# A nanobody against a Legionella GrpB-family acetyltransferase

Let me begin with a tryptophan. It sat in a loop of our target, between a glutamate and an alanine, offering a broad aromatic face and a backbone open to hydrogen bonds. The target was the multifunctional nucleotidyltransferase/glutamate rich protein GrpB/ribosomal protein alanine acetyltransferase of Legionella geestiana, possibly just one domain of it. Every structure and outcome here was computed, and none came from an assay.

The target: MSIPDFPMPIITPRLLIRPPEMHDVSSLNTAILDSWDSLHEFMEWAREKPDMAESERYVRESVLNWSAKKPDEPWLPLFVFDKLTGNFIGATGYHHYNWDVPCLECGYWLNQTYSGKGLMTEAINAITQYAFKQLCVKRIAITCSIDNVRSRKIPERLNYVLEGVLKANRLKPGSREVTDTLVFAKYSLDNLLSLSVTWNED

The starting nanobody: QVQLQESGGGLVQAGGSLRLSCKASGITDNIDEFTWYRQAPGKERELVALITRLGITKTVDSVKGRFTISRDNVQNTVYLEMNNLKPEDTAVYYCNARYFPFGLSYWGQGTQVTVSS

Folding the sequences together gives this model.
């Protein structure tokens, strides 16, 4: 059991993907507030708008998690930027990982300002390639609420397999109506849409 | 927001047992993970045990077999059962609740555990 190396950044035709840095606090806070209506509707963590201090705490915890990279720590967040402008596009990352298999799960959210351009699909394609080629995983999973149509489309477009539906596994944020969780997974790069992705190999 | 309150700490002799509780209140739906951390004087805070929304648990090697994490969804409470306590277990124990994929978390104020030899 060893934690793999994570050479960064990850580069696509339009995106730069990297760990959070302390200078990202303002960009993160602005992106969350710009996207609030969508985030509040679908994301369990988006119950109250963050002030700047909360965004700073999140970024500081993220930086610490990346520097420690302990096998027991629960998540490794990544920020997604427009490669040319530096604009904050959204966030992704790895969680629920088991380095003995190895396997992991990823999640994501998009800055609403940049919706409709295939940018998160491009980011998750890159994250998928990175997981298989660099982290050597046997499995990457995405879970999402059955009700979150935009989020579902990403693993569907990337030809993840719908492994199952966890019935009555979730409450809708806000209304607390009982709903279901979809489980998508890939086990290899077969049928992944073509995308040029690079990163600094050690 | 989630608010967390730890209790159950105290002074205990080596070989003894304690049960820590973490009561969650506020908006507690769909919390992905509860985690117990501890911090001894002059040391960094370290993960001790976690439990996921599906009930999957993980315990670090240094306390494996001695500590057990569990949750009671009716009382919105997470427990840490600590057995065969050692002086090196002396620390302030913190409860943490976390949502993924963003990773936003909430912390309790901590409860002191002191294990005398």
């Amino acid at each position: 059991m060893s934690i793999p190396d994570f050479p960064m950044p990850i580069i696509t035709p339009r995106l730069l993907i990297r760990p959070p840095e302390m200078h990202d606090v303002s960009s993160l806070n602005t992106a969350i507030l710009d996207s609030w209506d969508s985030l509040h509707e679908f994301m369990e963590w988006a119950r109250e708008k963050p002030d700047m201090a909360e965004s700073e705490r999140y970024v500081r915890e993220s930086v610490l998690n990346w520097s420690a990279k302990k096998p027991d720590e629960p998540w490794l967040p990544l920020f997604v930027f427009d490669k040319l402008t530096g604009n904050f596009i959204g966030a992704t990352g790895y969680h629920h990982y088991n380095w003995d298999v190895p396997c992991l799960e990823c999640g994501y959210w998009l800055n609403q300002t940049y919706s409709g351009k295939g940018l998160m699909t491009e980011a998750i394609n890159a994250i998928t390639q990175y997981a298989f080629k660099q982290l050597c995983v046997k499995r990457i999973a995405i879970t999402c609420s059955i009700d979150n149509v935009r989020s579902r489309k990403i693993p569907e477009r990337l030809n993840y397999v719908l492994e199952g539906v966890l019935k009555a596994n979730r409450l809708k944020p806000g209304s607390r109506e009982v709903t279901d969780t979809l489980v998508f997974a890939k086990y290899s790069l077969d049928n992944l849409l073509s995308l040029s992705v690079t990163w600094n190999e050690d | 927001q989630v608010q967390l309150q730890e209790s159950g700490g105290g002074l205990v002799q080596a070989g003894g047992s304690l049960r820590l509780s973490c009561k969650a209140s506020g908006i507690t739906d769909n919390i992905d993970e509860f985690t117990w951390y501890r911090q001894a004087p002059g040391k960094e805070r370290e993960l001790v045990a976690l439990i996921t929304r599906l009930g999957i648990t993980k315990t670090v090697d240094s306390v494996k077999g001695r500590f057990t994490i569990s949750r009671d969804n009716v009382q919105n409470t997470v427990y840490l059962e600590m057995n065969n306590l050692k002086p090196e277990d002396t620390a302030v124990y913190y409860c943490n609740a976390r949502y993924f994929p963003f990773g936003l978390s909430y912390w309790g104020q901590g409860t002191q555990v002191t294990v005398s030899s």

I number each chain sequentially, without an antibody scheme. The tryptophan was the target's W45, and the binder's CDR3 lay against it and the target's Y58, W75 and H95. CDR1 reached the target's L171 and R176. At each step, a script edited the binder's best version so far, the parent sequence.

## L54I+R98P

L54I+R98P vs. the parent sequence: a large predicted binding advantage to the parent. In CDR2, L54 had grazed the target's N169, and in CDR3, R98 had rested on the target's W75. The variant could not be placed reliably. Proline may have distorted the base of CDR3, but I can't separate the edits.

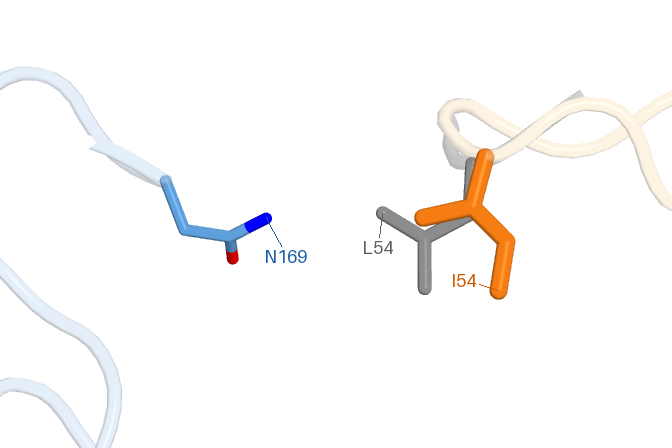
L54I near the target's N169, with the variant laid onto the parent's pose (old side chain gray, new orange, target residues blue). Each close-up shows one of several predicted models, with close polar atoms joined by dashes; the text follows the consensus of the predictions, so the two can differ.

## D29Y

The predicted binding verdict on D29Y: steady, so the parent stayed. In CDR1, tyrosine kept the aspartate's contacts with the target's L171 and R176 but gave up the salt bridge to R176. That charge pair was apparently replaceable.

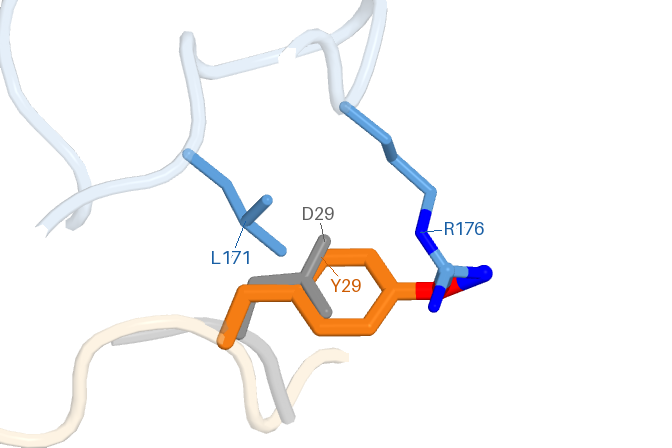
D29Y with the target's L171 and R176.

## R53F

As for R53F, the binder ended up with about the same predicted binding. R53, in CDR2, had sat near another positive charge, the target's R170. Phenylalanine removed that pairing and leaned on the target's N169, while the binder's D32 formed a salt bridge with R170. It sounded like good chemistry, yet the parent stood.

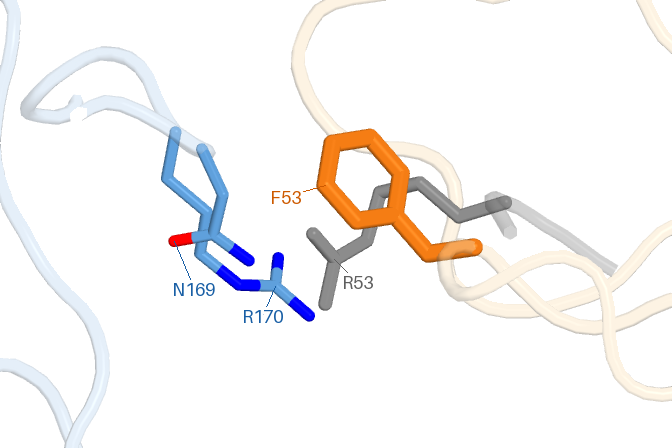
R53F with the target's N169 and R170.

## N30T

The way I see it, N30T was a non-event for predicted binding, and it was set aside. In CDR1, threonine kept the hydrogen bond to the backbone of the target's L171 but lost the asparagine's packing against the target's E44, R170 and L171. The binder's D29 found a salt bridge with the target's R47, perhaps compensating.

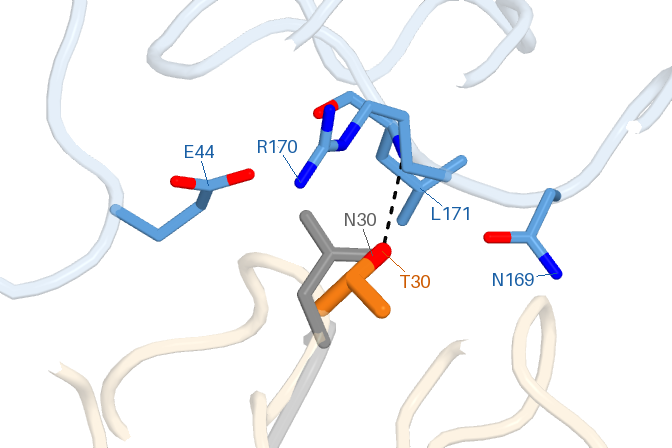
N30T with the target's E44, N169, R170 and L171.

## R53N

R53N vs. the parent sequence, in predicted binding: a tie. Asparagine also removed the charge near the target's R170, and made no lasting contact of its own. With two replacements making no difference, I inferred that the repulsion had cost little.

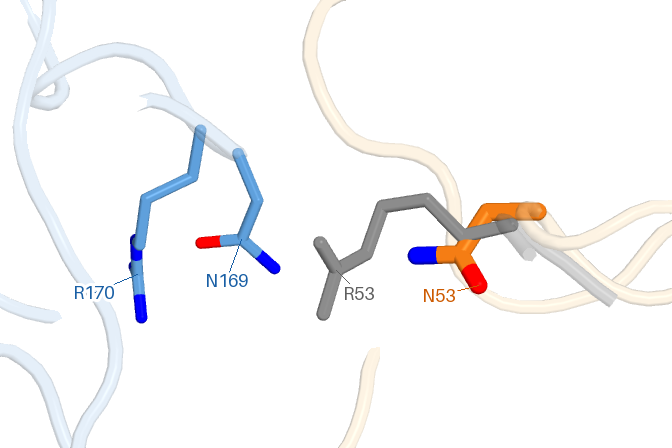
R53N with the target's N169 and R170.

## L104F

The predicted binding verdict on L104F: improved. In CDR3, leucine had only brushed the target's W45, R57 and Y58. Phenylalanine settled against W45 and Y58, and the binder's F102 picked up the target's A91. The larger, flat ring probably filled the space between those aromatics better. This edit came alone, so it earned the credit, and the variant became the parent sequence.

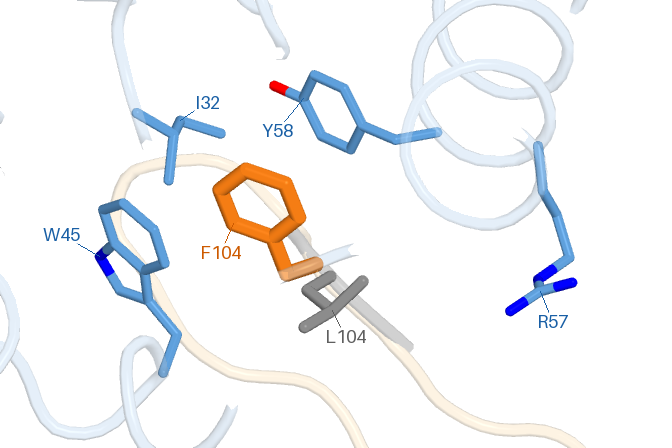
L104F with the target's I32, W45, R57 and Y58.

## L54K+F104H

As for L54K+F104H, the binder ended up far worse in predicted binding, and the parent was kept. No dependable pose emerged. Histidine may have been too polar to replace F104 against the target's W45 and Y58. But L54, beside the target's N169, had now changed in both variants that lost their pose, so it remained a suspect too.

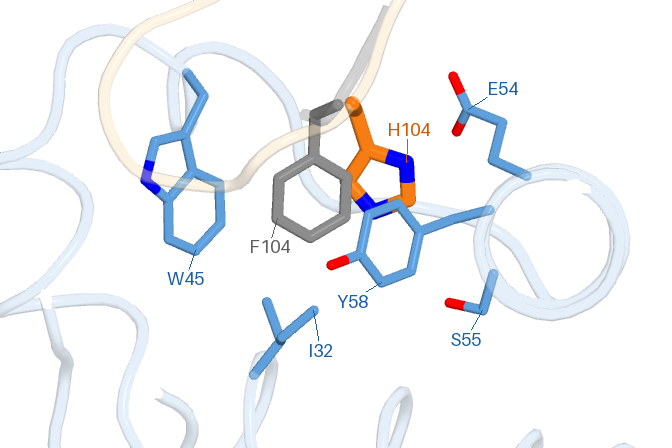
F104H among the target's I32, W45, E54, S55 and Y58, with the variant laid onto the parent's pose.

## F102M

The way I see it, F102M left predicted binding where it was, and the parent stayed. In CDR3, methionine still touched the target's W45, Y58 and W109, traded the target's A91 for L28, and kept the backbone hydrogen bond to Y58. A ring seemed unnecessary here.

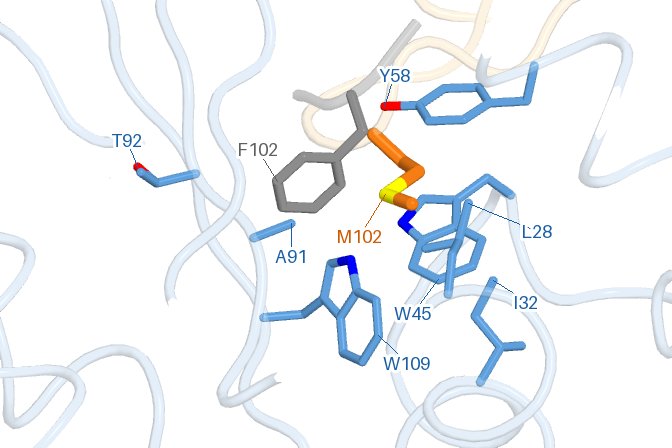
F102M with the target's L28, W45, Y58, A91 and W109.

## N30Y+Y106W

N30Y+Y106W vs. the parent sequence: predicted binding strongly favored the parent. Y30 spread across the target's E44, R47, L171, K172 and P173, and its hydrogen bond moved from the backbone of L171 to that of K172. In CDR3, position 106 swapped a faint touch on the target's W45 for one on the target's R57. The contacts didn't explain the drop, though either bulkier residue might have strained the fit.

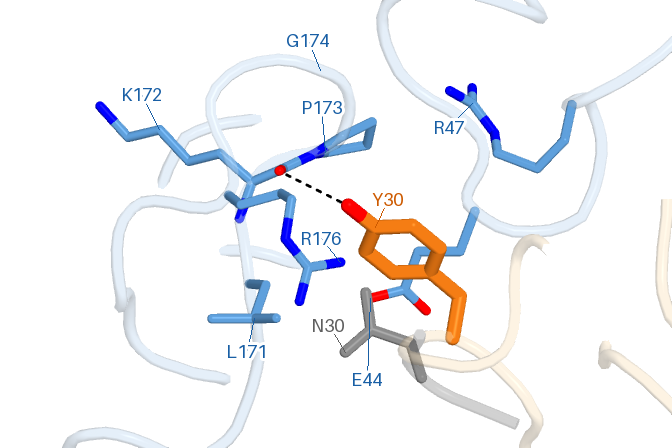
N30Y with the target's E44, R47, L171, K172 and P173.

## R53S+Y99S

The predicted binding verdict on R53S+Y99S: much worsened, and both edits were dropped. S53 had no stable partner. In CDR3, Y99 had covered the target's E44 and W45, whereas serine merely skimmed E44. The binder's N30 also lost its hydrogen bond to the target's L171. Since position 53 had tolerated other changes, I suspected the missing tyrosine ring, though no variant isolated it.

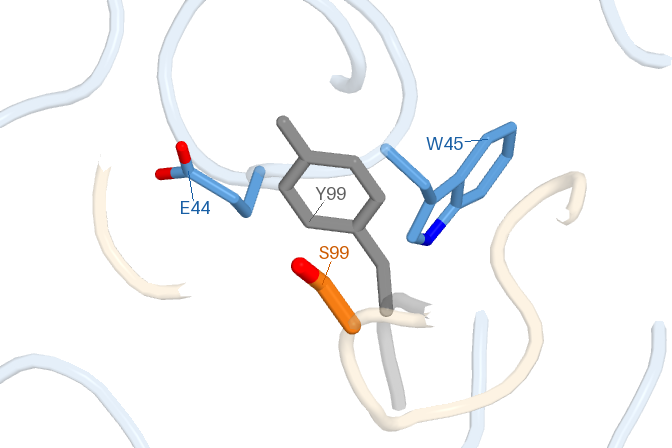
Y99S with the target's E44 and W45.

## D29N

As for D29N, the binder was predicted to bind about as well as before, and the parent remained. Asparagine stayed against the target's L171 but let go of R176, salt bridge included. As with tyrosine, the negative charge looked optional.

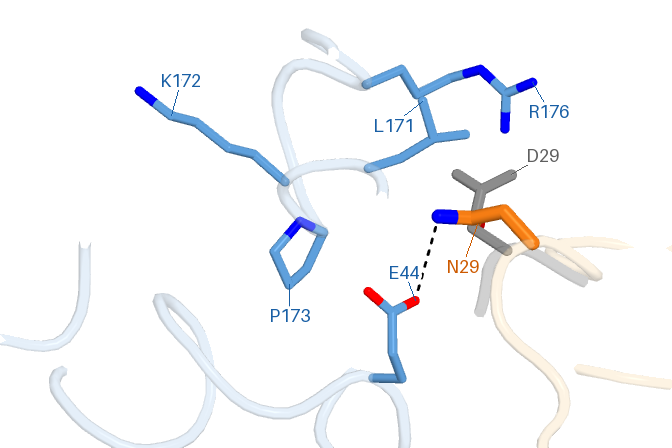
D29N with the target's E44, L171 and R176.

## T52P+F102G

The way I see it, T52P+F102G was a gain for predicted binding, and it became the parent sequence. Position 52, in CDR2, had no persistent target contact before or after. G102 surrendered the ring's packing against the target's W45, Y58, A91 and W109 but kept the backbone hydrogen bond to Y58. The binder's P101 reached the target's M43, and R98 reached the target's P74. Glycine may have let CDR3 settle, or proline may have stiffened CDR2; I can't say which.

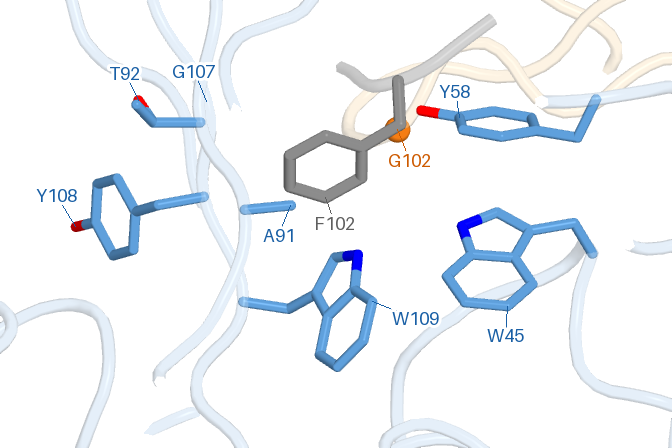
F102G with the target's W45, Y58, A91 and W109.

## F100Q+S105D

F100Q+S105D vs. the parent sequence: the parent kept its place, far ahead in predicted binding. Both edits were in CDR3. F100 had nestled against the target's W75, H95 and H96, while glutamine only grazed the target's E44 and W45. S105 had hydrogen-bonded to the target's E61, and aspartate lost that bond. Removing a ring from an aromatic patch, or bringing an acid near a glutamate, could each have hurt.

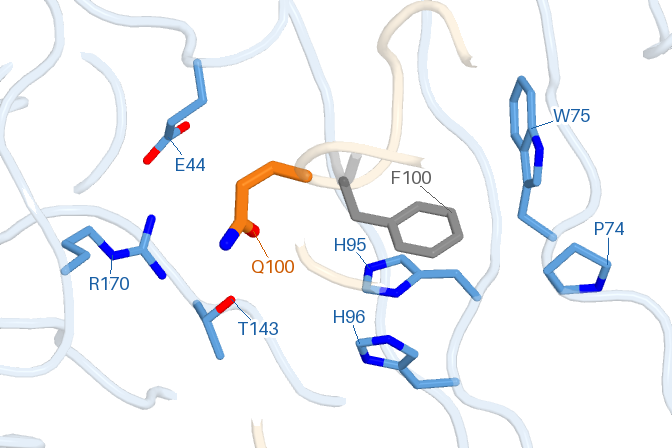
F100Q with the target's E44, W45, W75, H95 and H96.

## G102S+G103E

The predicted binding verdict on G102S+G103E: worsened, so the parent stayed. S102 kept the backbone hydrogen bond to the target's Y58 and added another to the target's W75. Where G103 had hardly touched anything, glutamate pressed against the target's W45, Y58 and W109, hydrogen-bonding to the latter two. Why didn't that pay? Perhaps burying a charge among aromatics was costly, or the turn needed its glycines' flexibility.

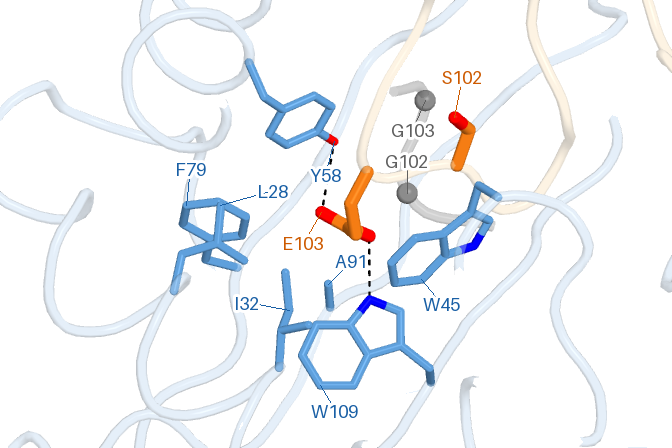
G102S+G103E with the target's W45, Y58 and W109, with the old binder laid onto the new pose.

## E33S+F34M

As for E33S+F34M, the binder ended up with better predicted binding, and both CDR1 edits were kept. E33 had lightly touched the target's P74 and H96, but neither new residue held a contact, nor had F34. The binder's D32 gained a hydrogen bond to the target's H96, while F100 lost touch with that histidine. The benefit was presumably indirect, perhaps through loop shape.

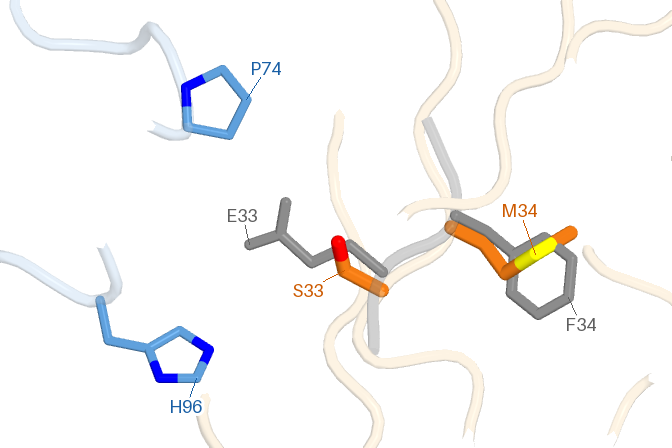
E33S+F34M with the target's P74 and H96.

## The design carrying E33S+F34M+T52P+F102G+L104F

That variant was the best overall, with a confidently modelled interface and predicted binding far better than the start's.

Its sequence: QVQLQESGGGLVQAGGSLRLSCKASGITDNIDSMTWYRQAPGKERELVALIPRLGITKTVDSVKGRFTISRDNVQNTVYLEMNNLKPEDTAVYYCNARYFPGGFSYWGQGTQVTVSS

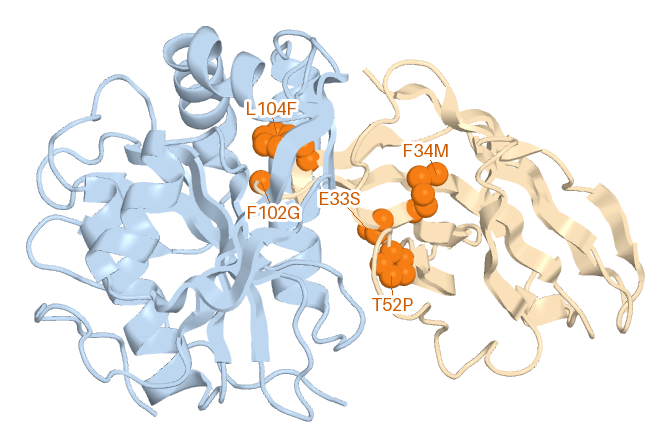
The final complex, target pale blue and binder pale orange, with side chains that differ from the start as orange spheres.

So what did this target want? The predictions favored a CDR3 that met aromatics with aromatics. The clearest case was F104 against the target's I32, W45 and Y58. Less directly, they supported Y99 over the target's E44 and W45, and F100 against the target's W75 and H95.

Around those rings, the favored design kept a compact P101–G102–G103 turn, with backbone hydrogen bonds to the target's W45 and Y58, and a small donor, S105, for the target's E61. In CDR1, the modest polar side chains of N30 and D32 bonded to the target's E44 and H96, respectively. Binder positions 29 and 53 were forgiving.

The predictions argued against polar replacements for those CDR3 rings, acids at binder positions 103 or 105, extra bulk at 30 or 106, proline at 98, and changes to L54. Each of those warnings came from paired edits, so take them as suspicions. And more contacts did not reliably mean better predicted binding.